# N-acetyltransferase domain-containing protein: nanobody edit log

Target (N-acetyltransferase domain-containing protein): MSDIERHVSDTKGRYVLTRDGVEAELTYSIMSPQRIIADHTGVPDALRGSGAGRELVERLVADARAEGVTIIALCPFVRAQASRHPEWADVFS

Starting nanobody: QVQLVETGGGLVQPGGSLRLSCTASGFTFSDYNMTWYRQAPGKQRELVAVIAADGGRTNYTDSVRGRFTISRDNTKNMVYLQMNSLKPEDTAVYYCNVASEDSWGQGTQVTVSS

Backbone model:
Amino acid sequence: MSDIERHVSDTKGRYVLTRDGVEAELTYSIMSPQRIIADHTGVPDALRGSGAGRELVERLVADARAEGVTIIALCPFVRAQASRHPEWADVFS
Amino acid sequence: QVQLVETGGGLVQPGGSLRLSCTASGFTFSDYNMTWYRQAPGKQRELVAVIAADGGRTNYTDSVRGRFTISRDNTKNMVYLQMNSLKPEDTAVYYCNVASEDSWGQGTQVTVSS
Repeated sequence: MSDIERHVSDTKGRYVLTRDGVEAELTYSIMSPQRIIADHTGVPDALRGSGAGRELVERLVADARAEGVTIIALCPFVRAQASRHPEWADVFS
Repeated sequence: QVQLVETGGGLVQPGGSLRLSCTASGFTFSDYNMTWYRQAPGKQRELVAVIAADGGRTNYTDSVRGRFTISRDNTKNMVYLQMNSLKPEDTAVYYCNVASEDSWGQGTQVTVSS
């Protein structure tokens, strides 16, 4: 089971997945209370092939739905995940 | 260490234009998205515009869309904000920022006043 923490400031948010002592992250910028920009996904080589990046995006999508937030996928990884998941179209713009 | 230096601010009349510049160093500039934020007196810092690392995608807050243009030059480690049709509500200190980092420059003051 993944352990994902979310950290939010006035301008930015960060999801951190820790697995076997190694951290992967997804970061976003806050444009408004209803709109965020997914900026960066960082998955270390140690977690490559583990699904860590996908899990981070899944958590972002779940939180965006729960909070009524739309995601702009600037990050190439997030954009690729969104294109593979048409069922997420409601939270991406 | 990350360093961000904003220039180009000034006093301008409504309807005027300014071009802001940001010189970035201390990181691999072409790997990171860059943003402009602004902070007006008594308000929280707000996102104005963002540009992808390769310059291919941009986005803007609604209040500046169509008036402001963000751009970058990865050969010079520079990011720019062209501000046209300026309004008094655009008065603020403008900051560039590395989108995934919590590093800020000193900002540059833009004042739009008759």

A structure prediction model generated both the complexes and the binding outcomes on this page; none of it has been measured in the lab.

## Trial 1: A52V

A52 sits in CDR2 of the binder, where its small methyl side chain rests against L74 of the target. The edit keeps the position hydrophobic but adds bulk.

Swap in A52V and the binder is predicted to end up much weaker than the starting design. The model does not settle on a reliable placement for the complex, so there are no trustworthy new contacts to read. The extra bulk may be hard to fit here, but that is only an inference. A52 stays.

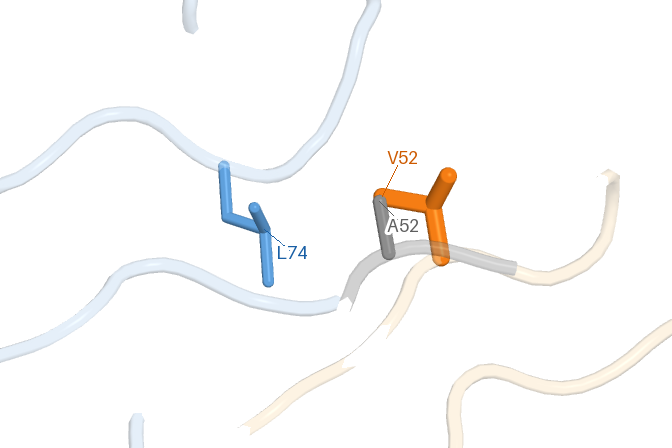
A52V in close-up, with the old side chain in gray, the new one in orange and target residue L74 in blue. In every panel, a dashed line is a polar contact in that particular model; the text follows the consensus of the predictions, so the two can differ.

## Trial 2: E101K

E101 is in CDR3, at the edge of the interface, and comes only marginally near K12 of the target. The edit reverses its charge from negative to positive.

E101K is likely an improvement. K101 is no more engaged than the glutamate was, and still only skirts K12. Two lysines near each other should repel slightly, so the contacts do not explain the gain. K101 is carried forward into the working design.

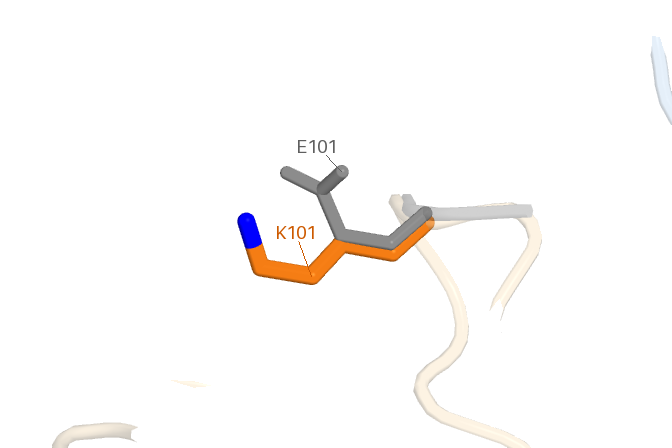
E101K in close-up, with no target residue near enough to be drawn.

## Trial 3: A52V, with K101 in place

This is the same CDR2 edit as in trial 1, now made on a binder that carries K101. A52 again lies against L74 of the target.

Swapping in A52V will, by prediction, leave a weaker binder of the target. This time the model does place the side chain, and V52 keeps the contact with L74. However, its binder neighbors N33 and R57 both lose theirs to the same leucine. The larger side chain probably takes up room that those neighbors were using. The working design keeps A52.

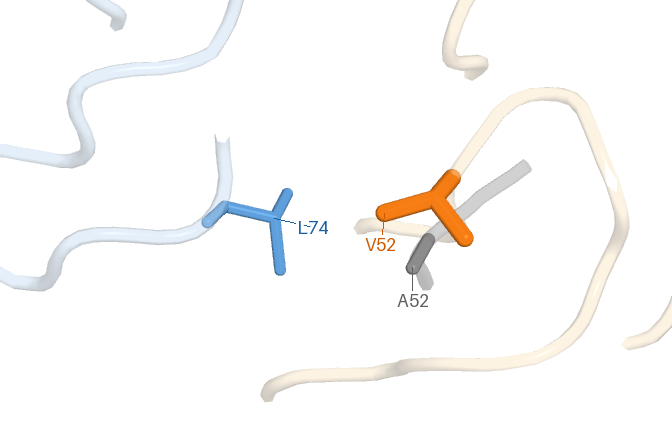
A52V in close-up on the K101 background, with target residue L74.

## Trial 4: N97Y

N97, in CDR3, makes a hydrogen bond to K12 of the target. Tyrosine is much larger and aromatic, though it still carries a polar hydroxyl.

Consequence of N97Y: greatly weakened binding, according to the model. Y97 loses the hydrogen bond and has only marginal contact with K12. Elsewhere in CDR3, A99 comes away from D39 and S100 from H40. The ring is probably too bulky for a spot where the compact, polar asparagine fits, and the rest of the loop appears to shift with it. N97 stays.

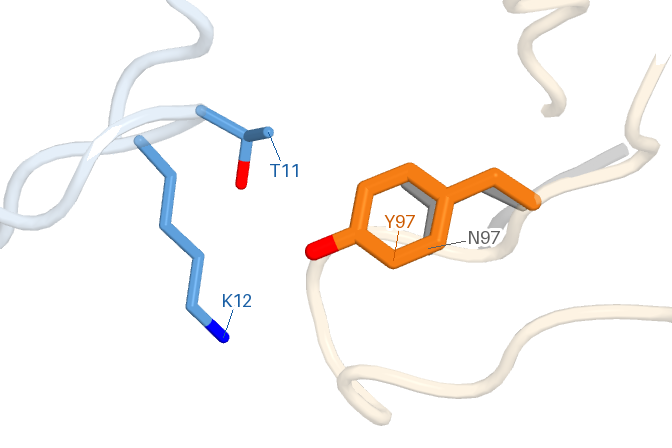
N97Y in close-up, with target residues T11 and K12.

## Trial 5: N33R

N33 is in CDR1. Its side chain hydrogen-bonds to the backbone of D39 on the target and also rests against L74. The edit brings in a long, positively charged side chain.

The interaction made by the N33R variant is predicted to lose a great deal of strength against the working design. The complex has no dependable placement, so the fate of the old contacts cannot be read. A plausible reason is that a large charged group is hard to accommodate beside a leucine, even with the acidic D39 nearby. N33 stays.

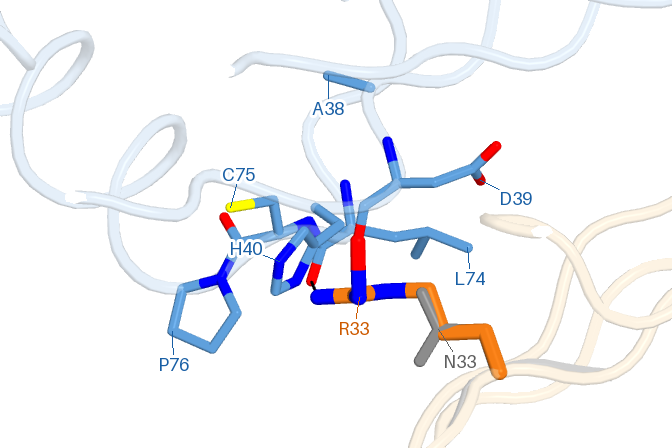
N33R in close-up, with target residues A38, D39, H40, L74, C75 and P76.

## Trial 6: A52S with S100R

Two edits go in together. In CDR2, A52 touches L74 of the target, and serine adds a hydroxyl at little cost in size. In CDR3, S100 lies against H40, and arginine adds length and a positive charge.

A52S with S100R in the binder is expected to raise affinity for the target. S52 keeps the contact with L74. R100 stays against H40, adds a hydrogen bond to it and forms a salt bridge with E25. The pairing of opposite charges is a likely contributor, but the edits were made together, so neither can be credited alone. Both join the working design.

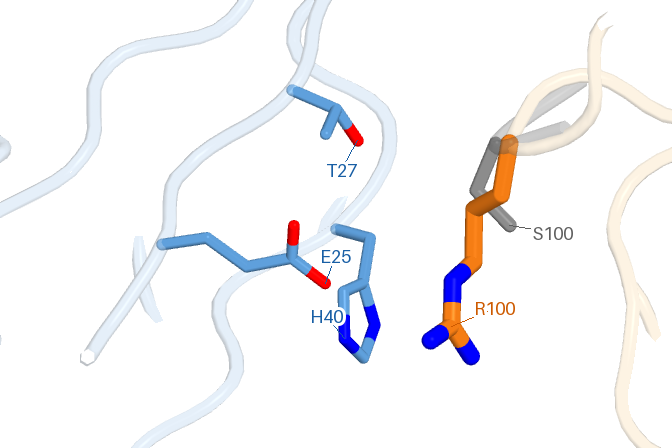
S100R in close-up, with target residues E25, T27 and H40.

## Trial 7: R57I

R57, in CDR2, lies along L74 and R79 of the target, which places two positive charges close together. Isoleucine removes the binder's charge and offers a shorter, hydrophobic side chain.

Swap in R57I and the binder is predicted to end up weaker. I57 still touches both L74 and R79, and the backbone of Y60 gains a hydrogen bond to R35, while V50 loses its contact with L74. Relieving the repulsion evidently does not pay off here, and the contacts alone do not show why. R57 stays.

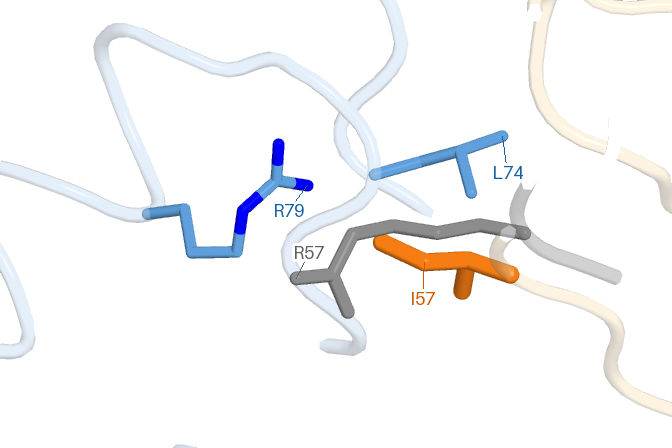
R57I in close-up, with target residues L74 and R79.

## Trial 8: V50L with R100T

Again two edits go in together. V50, in CDR2, nestles against I37 and L74 of the target. R100, in CDR3, holds the salt bridge with E25 and the hydrogen bond to H40.

V50L with R100T is likely a large setback. L50 keeps both of its hydrophobic partners, but T100 retains only the contact with H40. N33 and S52 lose L74, while N59 trades I72 for I37. The missing salt bridge and a tight fit around L50 could each contribute, and this trial cannot separate them. Neither edit is kept.

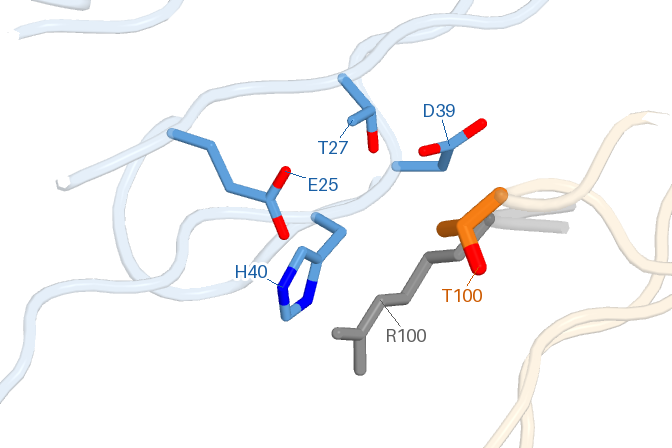
R100T in close-up, with target residues E25, T27, D39 and H40.

## Trial 9: S52L

S52 lies against L74 of the target. Leucine is larger and fully hydrophobic, which on paper suits a leucine partner.

Swapping in S52L will, by prediction, leave a weaker binder of the target. L52 does touch L74, but N33 no longer does, and the backbone of A99 gives up a hydrogen bond to K12. R65 also moves away from R35, which should relieve some repulsion. As with valine at this position, added bulk seems to disturb the neighbors more than it helps. S52 stays.

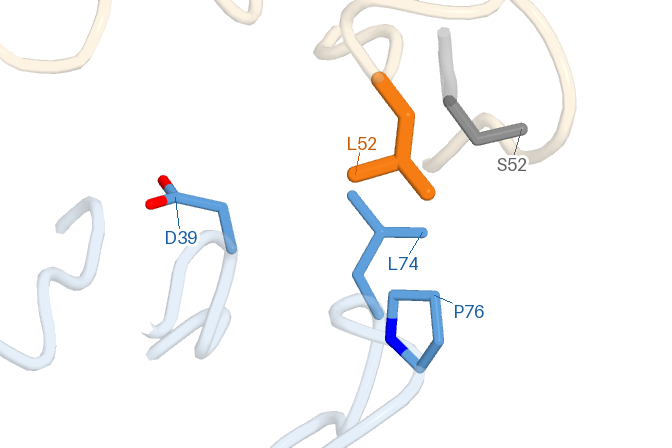
S52L in close-up, with target residues D39, L74 and P76.

## Trial 10: N33E

N33 still bonds to the backbone of D39 and touches L74. Glutamate is slightly longer and negatively charged.

Consequence of N33E: greatly weakened binding, as modelled. E33 remains against D39 and L74 but loses the hydrogen bond. Its negative charge now sits next to the acidic D39, and repulsion between them is a likely reason for the drop. N33 stays.

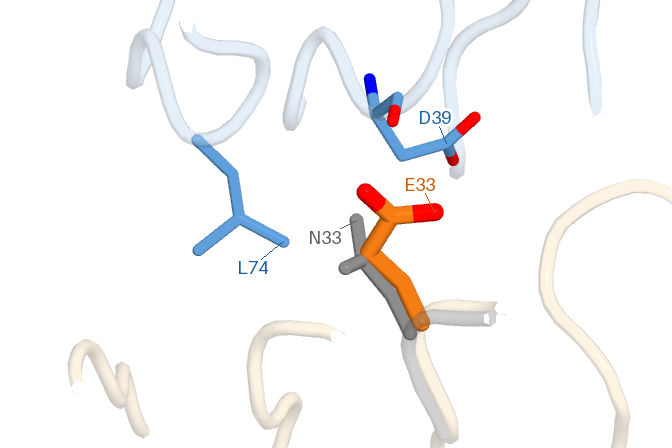
N33E in close-up, with target residues D39 and L74.

## Trial 11: N33V

The same CDR1 position now receives valine, which is compact, uncharged and unable to replace the side-chain hydrogen bond to the backbone of D39.

The interaction made by the N33V variant is predicted to gain strength over the working design. V33 sits against D39 and L74. N59 gains contact with M31 and R100 with E25, while L47 loses I37, the backbone of A99 loses its bond to K12, and R100 loses its bond to H40. A small hydrophobic side chain beside L74 probably makes up for the lost hydrogen bonds. V33 is carried forward.

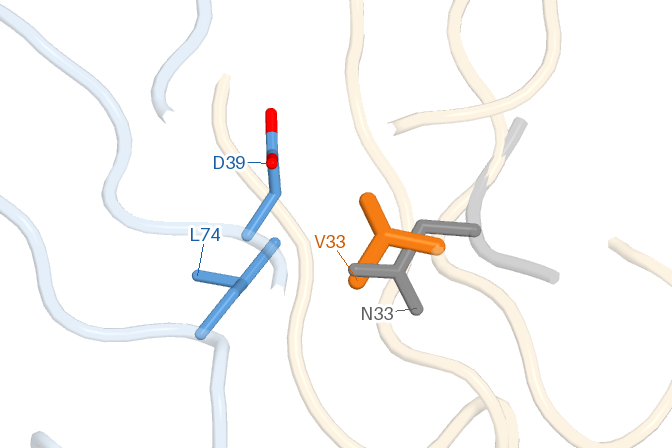
N33V in close-up, with target residues D39 and L74.

## Trial 12: D102Q

D102, near the end of CDR3, makes only slight contact with K12 of the target. Glutamine removes the negative charge but stays polar.

D102Q in the binder is expected to leave affinity for the target about where it was. Q102 is just as loosely placed near K12, although the backbone of V98 gains a hydrogen bond to that lysine. The position is probably too peripheral for its charge to matter much. The working design keeps D102.

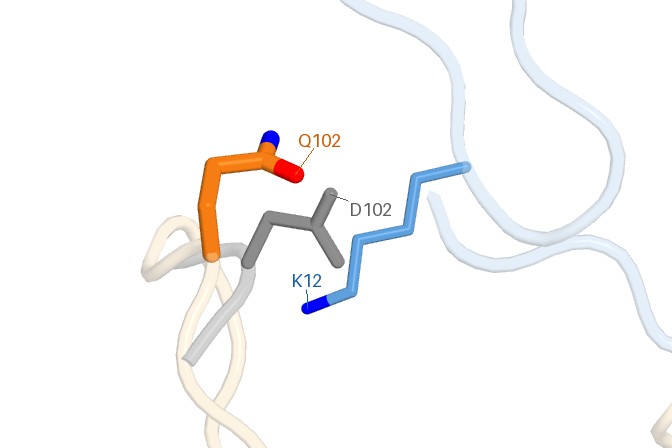
D102Q in close-up, with target residue K12.

## Trial 13: R57E

R57 still lies along L74 and R79. Glutamate would put a negative charge near the target's arginine in place of a positive one.

Swap in R57E and the binder is predicted to end up weaker. E57 touches L74 but not R79, so the hoped-for attraction does not appear in the model. W104 gains contact with T11, without rescuing the design. The shorter side chain may simply not extend far enough along this surface. R57 stays.

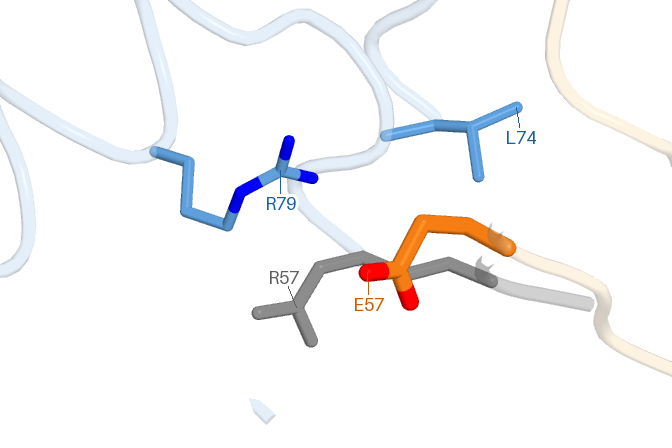
R57E in close-up, with target residues L74 and R79.

## Trial 14: A99H

A99, in CDR3, rests its small side chain against D39 of the target. Histidine is far larger, aromatic and able to hydrogen-bond.

A99H is likely a large setback. H99 nevertheless touches K12, G13, T27, Y28 and D39, with hydrogen bonds to T27, D39 and the backbones of G13 and Y28. L47 gains I37, and R57 loses L74. A richer set of contacts does not guarantee better binding; fitting in so large a side chain may carry a cost that the contacts do not show. A99 stays.

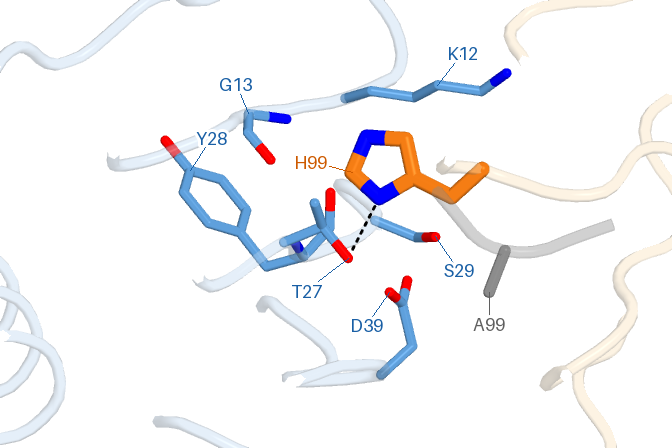
A99H in close-up, with target residues K12, G13, T27, Y28, S29 and D39.

## Trial 15: R100L

R100 reaches E25, T27 and H40 of the target, with a salt bridge to E25. Leucine is uncharged and hydrophobic.

Swapping in R100L will, by prediction, leave a much weaker binder of the target. L100 finds no lasting contact with the target at all. A hydrophobic side chain probably gains little among these polar and charged neighbors. R100 stays.

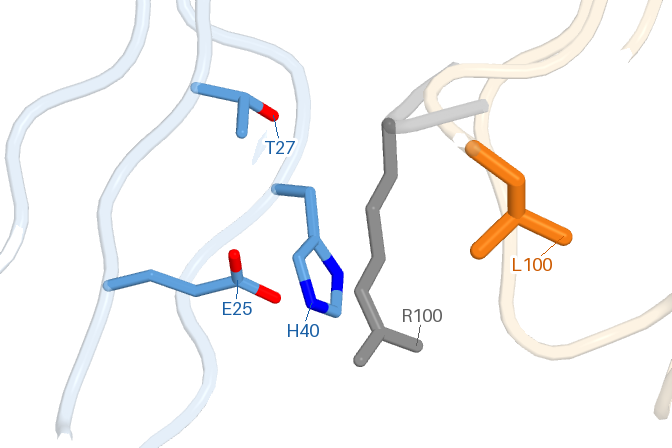
R100L in close-up, with target residues E25, T27 and H40.

## Trial 16: R100I

Isoleucine tests another hydrophobic side chain in place of R100 and its contacts with E25, T27 and H40.

Consequence of R100I: weakened binding, by prediction. I100 holds on to H40 but loses E25 and T27, while W104 gains T11. The likely reason is the same mismatch between a hydrophobic side chain and polar surroundings. R100 stays.

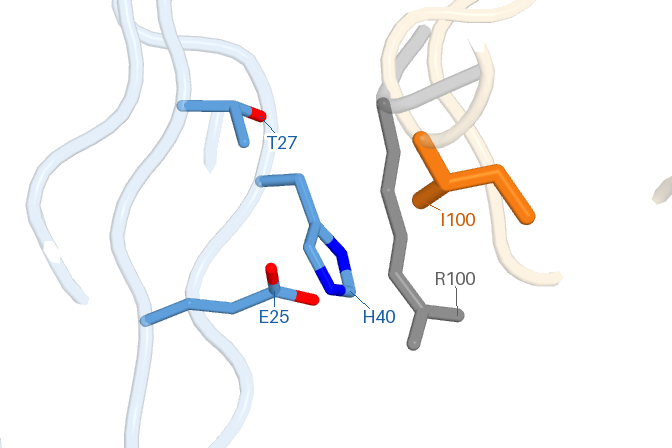
R100I in close-up, with target residues E25, T27 and H40.

## Trial 17: V50M

V50 fits against I37 and L74 of the target. Methionine is also hydrophobic, but longer and more flexible.

The interaction made by the V50M variant is predicted to lose a great deal of strength against the working design. M50 touches S29 and D39 as well as I37 and L74, and L47 gains I37, but N59 loses M31. The longer side chain may crowd a spot that valine fills neatly. V50 stays.

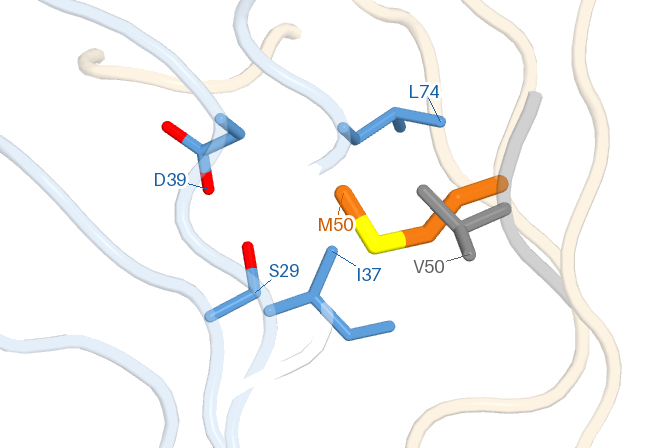
V50M in close-up, with target residues S29, I37, D39 and L74.

## Trial 18: R100G

Glycine removes the R100 side chain altogether, and with it the salt bridge to E25.

R100G in the binder is expected to leave affinity for the target roughly intact. G100 has only faint contact with K12, T27, D39 and H40, while Y37 gains a hydrogen bond to S29, which may offset part of the loss. The salt bridge therefore looks helpful at most, not essential. The working design keeps R100.

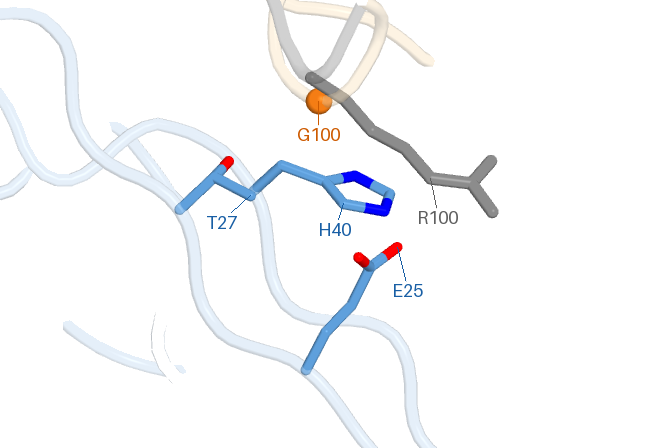
R100G in close-up, with target residues E25, T27 and H40.

## Final design

The overall best is the working design after trial 11, carrying N33V, A52S, S100R and E101K. It is predicted to bind far better than the starting nanobody.

Final nanobody: QVQLVETGGGLVQPGGSLRLSCTASGFTFSDYVMTWYRQAPGKQRELVAVISADGGRTNYTDSVRGRFTISRDNTKNMVYLQMNSLKPEDTAVYYCNVARKDSWGQGTQVTVSS

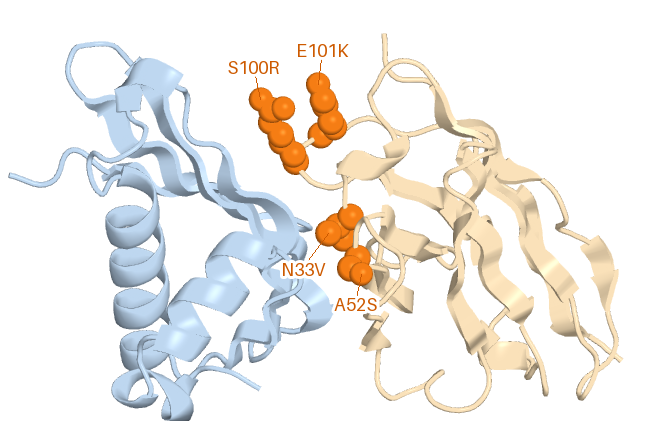
The whole final complex, with the target in pale blue, the binder in pale orange and the side chains that differ from the start as orange spheres.

## What this target wants from a binder

The predictions favor a compact hydrophobic center against I37 and L74 of the target. Position 50 suits valine: methionine fares much worse, and leucine does too, though it was tested only alongside R100T. Position 33 favors small, uncharged side chains, with valine ahead of asparagine and both arginine and glutamate far behind. Position 52 should stay small, as alanine or serine, since valine and leucine both lose ground.

Around K12 and D39, the predictions favor asparagine at 97 for its hydrogen bond and alanine at 99 for its size. At position 100, near E25 and H40, arginine or even glycine is preferable to leucine or isoleucine. R57 is worth keeping despite its proximity to R79, since neither isoleucine nor glutamate improves on it. K101 is favored for reasons the contacts do not reveal, and position 102 tolerates change.

Y37, bonded to the backbone of T11, and D62, paired with R35, also support the modelled interface, but neither was varied. Above all, avoid bulk in the tight central positions, and do not take a longer list of contacts as proof of a better binder.